The surface that this binder covers is mostly helical, with small alanines and larger greasy side chains bordered by charged residues and loops. It belongs to a bacterial DUF2383 domain-containing protein, and the binder is a 63-residue minibinder. Every structure and effect on binding here is a plausible estimate from a prediction model, and none is a measurement.

Target sequence: MATTVGTGDDLATLVKNFILLERDAIAAYDACIERLDAPHRKDKVSEFRADHARHLDELISLAGRVGAEAPAEGDMKQMLTTGKVAMADLVGGDGAILKAMSTNESDTVTAYERGAGNAAIPAEHRGLFERAHADEVRHKSWMESEAQAA

Starting binder: QSVFEKAIDDLDGIEIPSGAQRFFYFLEFADKAKALIKQGASEEEVEKARKEFIAKVREIMAQ

Predicted complex (target, then binder):
């Protein structure tokens, strides 16, 4: 159920898997933003998406420094349902969308917590994982609170 | 508990490789459920659609 990203002892594989994780997270964020109804929720989730884009940029740069592959696409590229359904529905559902999305954020929280504590990550790069972990905790906390309020 | 929240709970009970994949399954169901509701489907019809969808996901993951 939980991701295995952040485990293992091979730095190049770790970095590659974090890149894949972030690309899949961004795809989920795009789908979430498209379906949210409330403008303030779209805005806030878009702000969190920007954090993920920054994490991805940092990971790609790290991949170059350590000789890791930086995949251009995530595993969820095609999205199983392929976005053929237009999300123009005005009926509220933001709470359920945010609740479902908080489960996705739990994966990134777990992965970055593991990465920040993984001995394979050189000390000079550990800060990237610590900062990303803090971002993911903040994202998850907001989504859980807002889902409950919605 | 809404049908959407029930679907979230159902999907949490299936071994799915990643949170993103789980979220996309939820969206697939949610889009279908919203369409059914918009067309006037009864609560019973929407519950049936949820159960059928979850059974499909379980079958896919078991492969």
């Amino acid at each position: 159920m939980a991701t295995t990203v952040g485990t293992g002892d091979d730095l190049a594989t770790l970095v590659k898997n974090f890149i894949l994780l972030e690309r899949d997270a961004i795809a989920a964020y795009d789908a979430c933003i498209e379906r949210l109804d409330a403008p303030h929720r779209k805005d806030k989730v878009s702000e969190f998406r920007a954090d993920h884009a920054r994490h991805l940029d940092e990971l790609i740069s790290l991949a170059g420094r350590v000789g890791a592959e930086a995949p251009a696409e995530g595993d969820m590229k095609q999205m199983l349902t392929t976005g053929k359904v237009a999300m123009a529905d005005l009926v509220g559902g933001d709470g359920a969308i945010l609740k479902a999305m908080s489960t996705n954020e739990s994966d990134t929280v777990t992965a970055y917590e593991r990465g920040a504590g993984n001995a394979a990550i050189p000390a000079e790069h550990r800060g990237l994982f610590e900062r990303a972990h803090a971002d993911e905790v903040r994202h998850k906390s907001w989504m859980e609170s807002e889902a409950q309020a919605a | 508990q809404s049908v959407f929240e029930k679907a979230i709970d159902d999907l949490d009970g299936i071994e799915i490789p990643s949170g993103a994949q789980r979220f996309f399954y939820f969206l697939e169901f949610a889009d279908k459920a919203k369409a059914l509701i918009k067309q006037g489907a009864s609560e019973e019809e929407v519950e049936k659609a949820r159960k059928e969808f979850i059974a499909k996901v379980r079958e896919i993951m078991a492969q």

Each trial edits the baseline, meaning the best design so far. Residues belong to the binder unless identified as the target's.

Problem: L27, in the binder's second helix, rests against target R35, while its neighbor E28 has no steady contact. What does L27V+E28Y do?

Solution: By the model, binding becomes much less likely, and the baseline stays. The variant has no reliable placement on the target. Valine is shorter than leucine and less suited to helices, and tyrosine replaces a charge with a ring, but their effects cannot be separated.

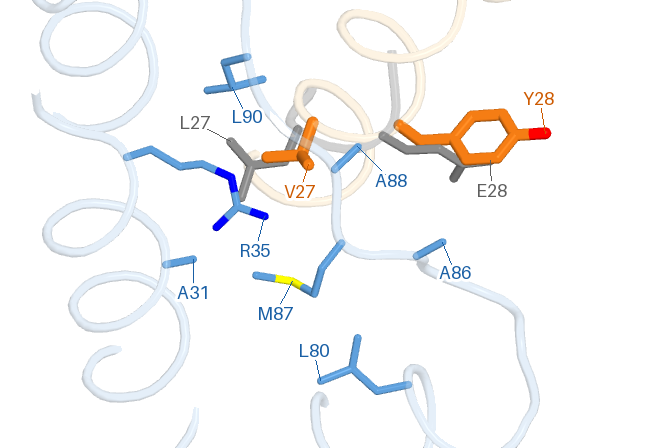
L27V+E28Y near target A31, R35 and M87, with old side chains gray, new ones orange and target residues blue. Throughout, dashed lines are the polar contacts of just the one model drawn; a bond that most other predictions lack is treated as absent in the text.

Problem: A20, early in the second helix, touches target D24, and its backbone hydrogen-bonds to target N104. How does A20F fare?

Solution: The model rates it far less likely to bind, so alanine stays. No trustworthy complex emerges. Where the backbone comes this close to the target, there is probably no room for a ring.

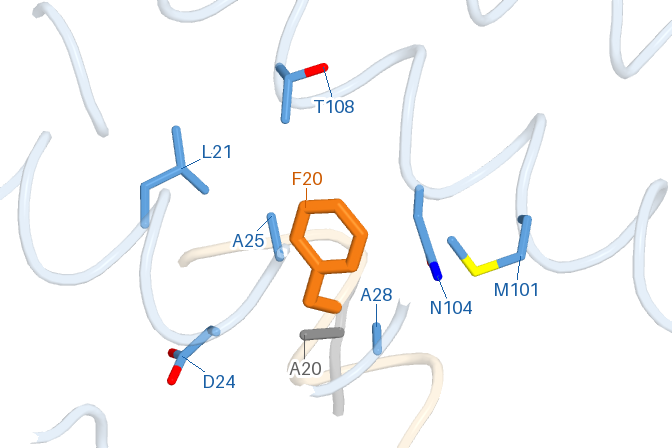
A20F with target D24, M101 and N104.

Problem: F26, in the same helix, lies against target A96 and A100. What follows from F26M?

Solution: Predicted binding is less likely, and the edit is dropped. The model cannot place this variant with confidence. Methionine is also hydrophobic, but a flat, rigid ring may cover these alanines better than a flexible chain.

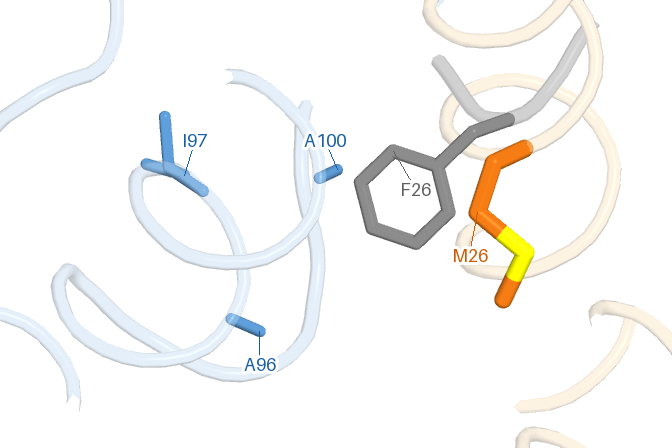
F26M with target A96, I97 and A100.

Problem: E15, in the loop between the first two helices, only grazes target M1. What is the effect of E15P?

Solution: This design is more likely to bind, by the model, and becomes the baseline. P15 has no steady target contact, so the benefit seems indirect. Proline restricts the backbone and may hold the loop in a useful shape.

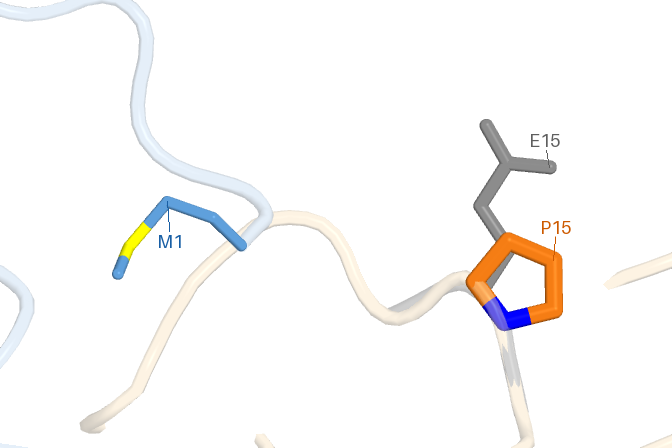
E15P with target M1.

Problem: Y25 sits in the second helix without steadily touching the target. What happens with Y25R?

Solution: The model finds binding much less likely, and tyrosine remains. R25 does reach target M79, but that contact does not explain the loss. Perhaps tyrosine supports the binder's own fold, or a positive charge is unwelcome here.

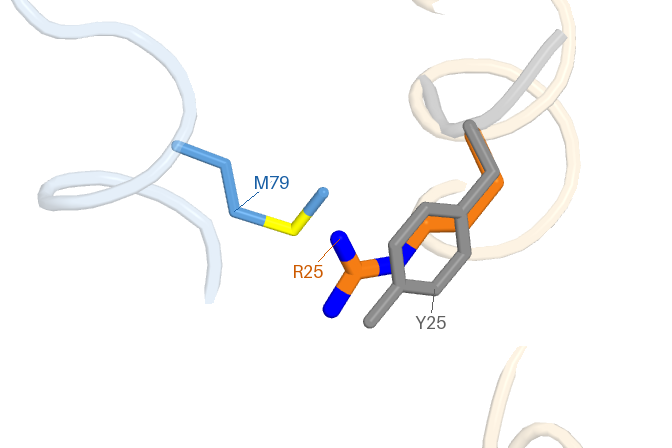
Y25R with target M79.

Problem: F23, in the second helix, nestles among target A28, C32, I97, A100 and M101. How does F23I compare?

Solution: It is predicted to be less likely to bind and is set aside. I23 keeps target A28, A100 and M101 and adds N104, but loses C32 and I97. Elsewhere, F26 picks up target I97 and L27 picks up target A31. The shorter, branched side chain probably fills this hydrophobic pocket less fully.

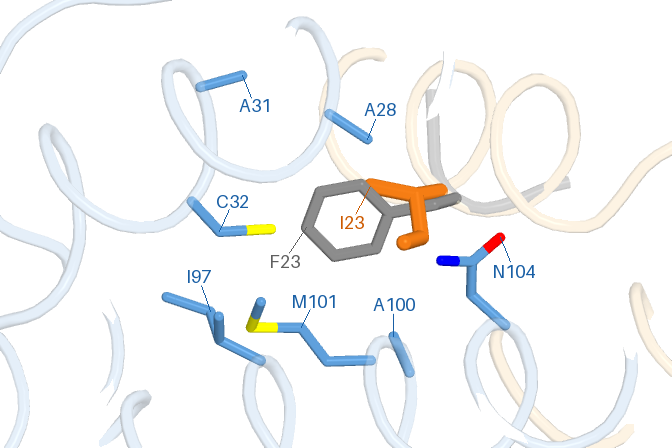
F23I with target A28, C32, I97, A100, M101 and N104.

Problem: L27 still leans on target R35. What does L27P do on its own?

Solution: The modelled chance of binding falls sharply, so leucine stays. There is no dependable bound arrangement. Proline lacks the backbone NH that a helix needs, so it may distort this one as well as remove leucine's contact.

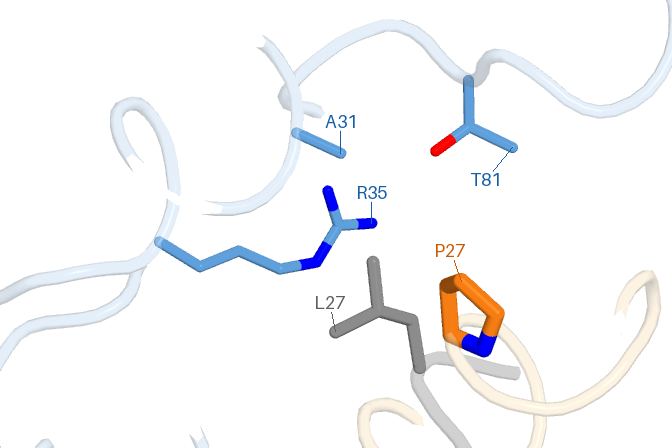
L27P laid onto the earlier design's pose, with target A31, R35 and T81.

Problem: D9, in the first helix, brushes target K99. What comes of D9E, which keeps the charge and adds a carbon?

Solution: Binding is less likely, by the model, and the baseline holds. E9 makes no steady target contact, so the added reach yields no salt bridge. Losing so faint a contact does little to explain the result.

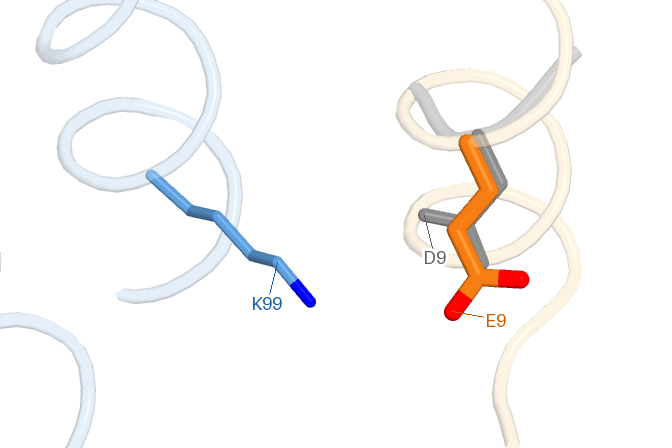
D9E with target K99.

Problem: S2, near the start of the chain, has no steady target contact. K34, in the second helix, touches target V85 and L90 and hydrogen-bonds to the backbone of target A86. How does S2N+K34R fare?

Solution: The model considers the pair more likely to bind, and both edits enter the baseline. N2 stays clear of the target, while R34 keeps lysine's contacts and adds target M87. Arginine's broad tip may suit this target loop, though neither edit is tested alone.

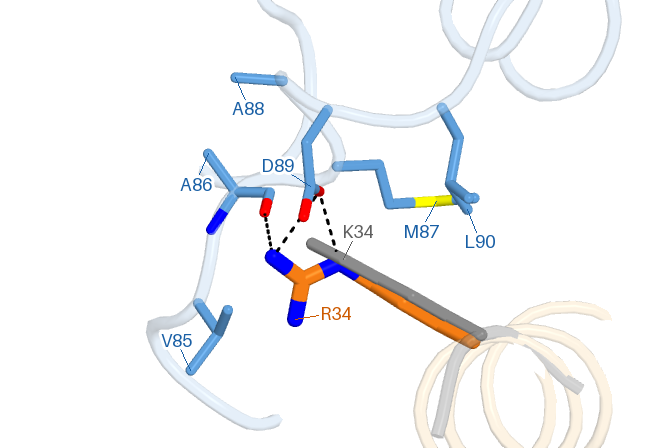
K34R with target V85, A86, M87 and L90.

Problem: In the second helix, F24 covers target A27, A28, A31 and M76, and L27 meets target R35. What is the result of F24I+L27Q?

Solution: The variant is far less likely to bind in the prediction, and neither edit is kept. Its position on the target is uncertain. A ring is lost and a greasy side chain turns polar, and either change could be responsible.

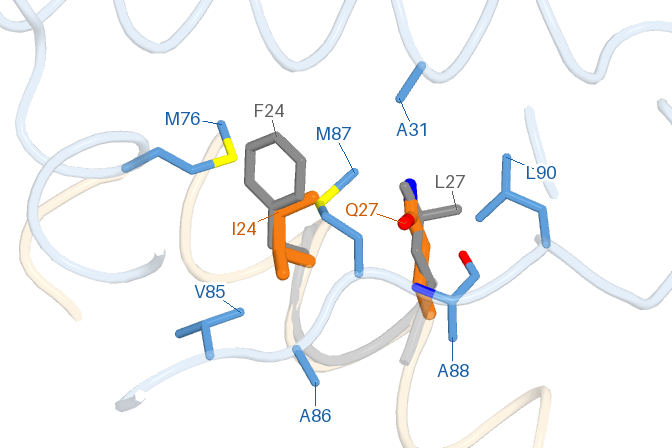
F24I+L27Q with target A31, M76 and M87.

Problem: With L27 against target R35, what happens when L27F supplies a larger hydrophobic group?

Solution: Again the model makes binding much less likely, and the baseline is unchanged. No convincing complex forms. Every variant that replaces L27 fares badly, which suggests that leucine's particular shape and comfort in a helix matter beyond greasiness alone.

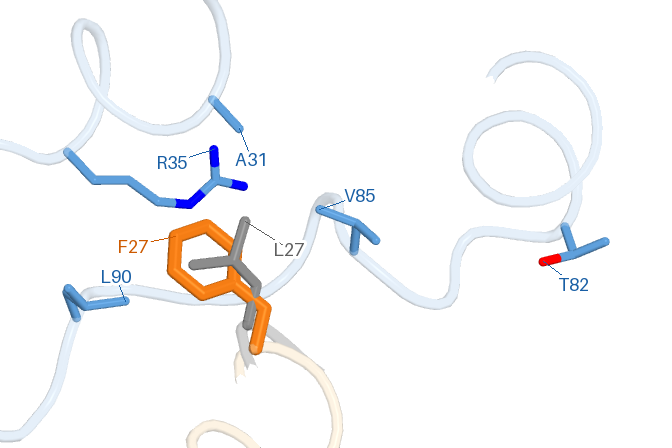
L27F with target A31, R35 and L90.

Problem: A30, in the second helix, touches target M87. What does A30F change?

Solution: Binding becomes more likely, by the model, and A30F joins the baseline. F30 contacts target R35, G93 and I97 in place of M87. F26 gains target I97, R34 hydrogen-bonds to the backbone of target G92, and K38 meets target D89, while F4 loses target M87 and L90. The ring probably fills space that alanine leaves open, with the interface adjusting around it.

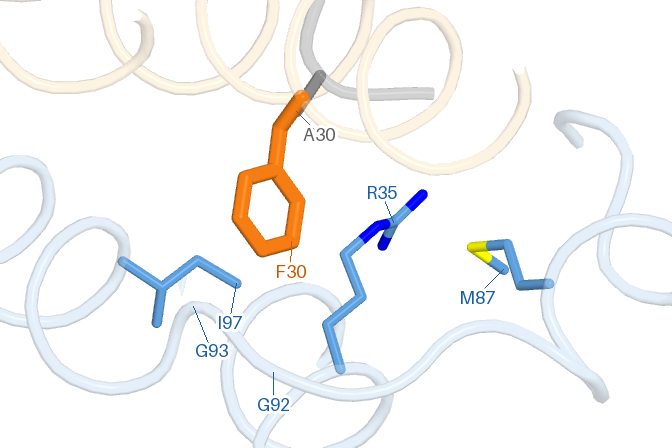
A30F with target R35, M87, G93 and I97.

Problem: F24 now spans target A27, A28, A31, M76, M79 and L80. How does F24L compare?

Solution: It is about as likely to bind in the model, so the baseline stands. L24 retains only target M76 and M79. E5 gains a salt bridge to target K99, and Q21 a hydrogen bond to the backbone of target K77. Meanwhile A20 loses its hydrogen bond to target N104, F26 loses target I97, and F30 loses target R35. These shifts may roughly cancel.

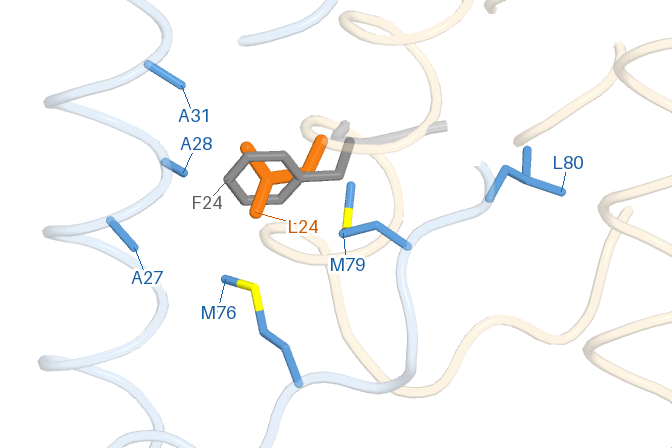
F24L with target A27, A28, A31, M76, M79 and L80.

Problem: R22, in the second helix, makes only glancing contact with target M1. What follows from R22M?

Solution: The model judges binding far less likely, and arginine stays. The variant cannot be placed reliably, and the faint original contact does not explain why. Arginine might stabilize the binder itself or help attract the acidic target.

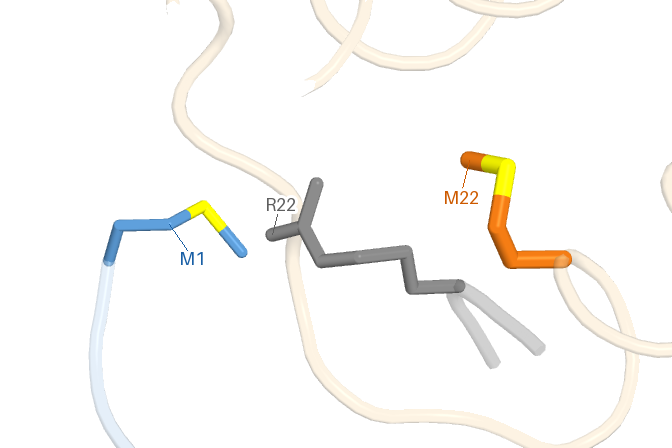
R22M laid onto the earlier design's pose, with target M1.

Problem: K38, farther along the second helix, lies against target D89 and L90. What is the effect of K38R?

Solution: The predicted likelihood of binding hardly moves, and lysine is retained. R38 only skims those same residues. Both side chains are long and positive, and close contact at this edge appears to matter little.

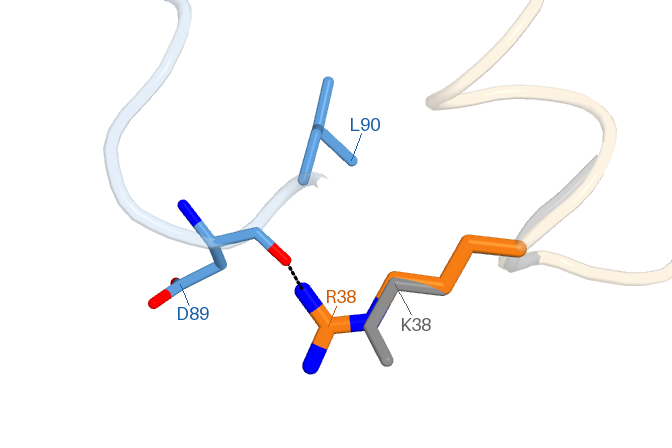
K38R with target D89 and L90.

Problem: Q21, early in the second helix, touches target M76. What happens with Q21L?

Solution: By the model, binding is about equally likely, so the edit is not adopted. L21 still touches target M76, while K38 loses target D89. A greasier partner for this methionine seems to offer no net benefit.

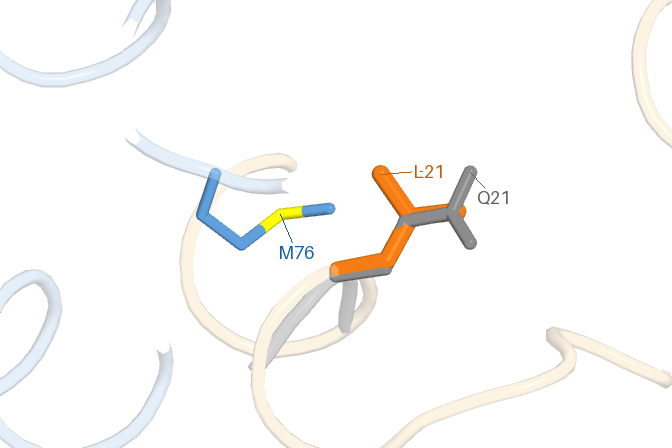
Q21L with target M76.

Problem: F24 lies across target A27, A28, A31, M76, M79 and L80. What does F24A do?

Solution: The model leaves the chance of binding essentially unchanged, and phenylalanine stays. A24 touches only target M79 and L80, and F23 gains target N104. Together with F24L, this suggests that the ring is dispensable in this baseline despite its broad contact. It also points toward L27Q as the trouble in F24I+L27Q, although F24I is never tested alone.

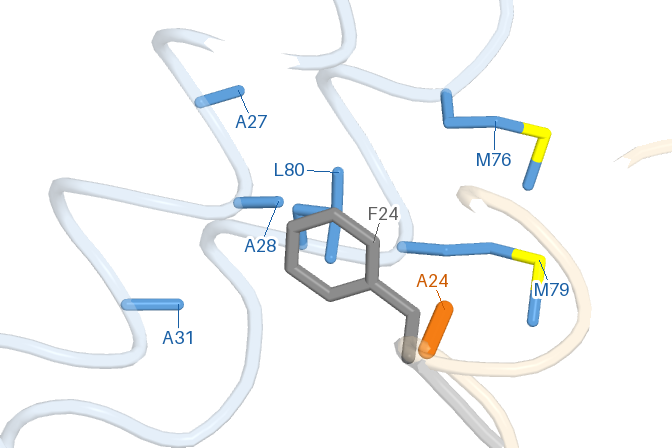
F24A with target A27, A28, A31, M76, M79 and L80.

The best design overall carries S2N+E15P+A30F+K34R. The model gives it a confident interface and finds it much more likely to bind than the starting design.

Final binder: QNVFEKAIDDLDGIPIPSGAQRFFYFLEFFDKARALIKQGASEEEVEKARKEFIAKVREIMAQ

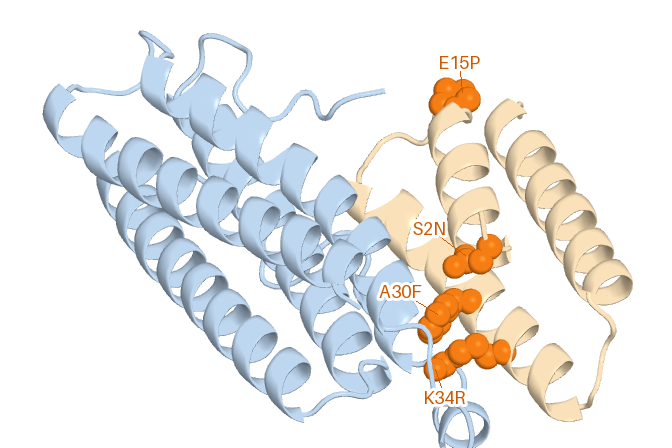
The whole final complex, with the target pale blue, the binder pale orange and side chains that differ from the start as orange spheres.

For this target, the predictions favor a helix with well-fitted hydrophobic side chains. They favor phenylalanine at binder position 23 for the pocket around target C32 and M101, at 26 over target A96 and A100, and at 30 beside target G93 and I97. Position 27 does best with leucine, against target A31, R35 and I97, and position 20 with a small alanine near target D24 and N104.

Polar contacts border this core. The G19 backbone hydrogen-bonds to target D107, and D31 forms a salt bridge with target R35, though neither position is tested. R34 reaches target L90 and G92 despite the like charge of nearby target R35, and its benefit cannot be separated from that of N2. Positions 21, 24 and 38 tolerate the single edits tried.

The predictions disfavor bulk at binder position 20, giving up the rings at 23 or 26, and replacing L27. They also favor proline at loop position 15 and keeping D9, R22 and Y25, so a residue with little target contact should not be assumed free to change.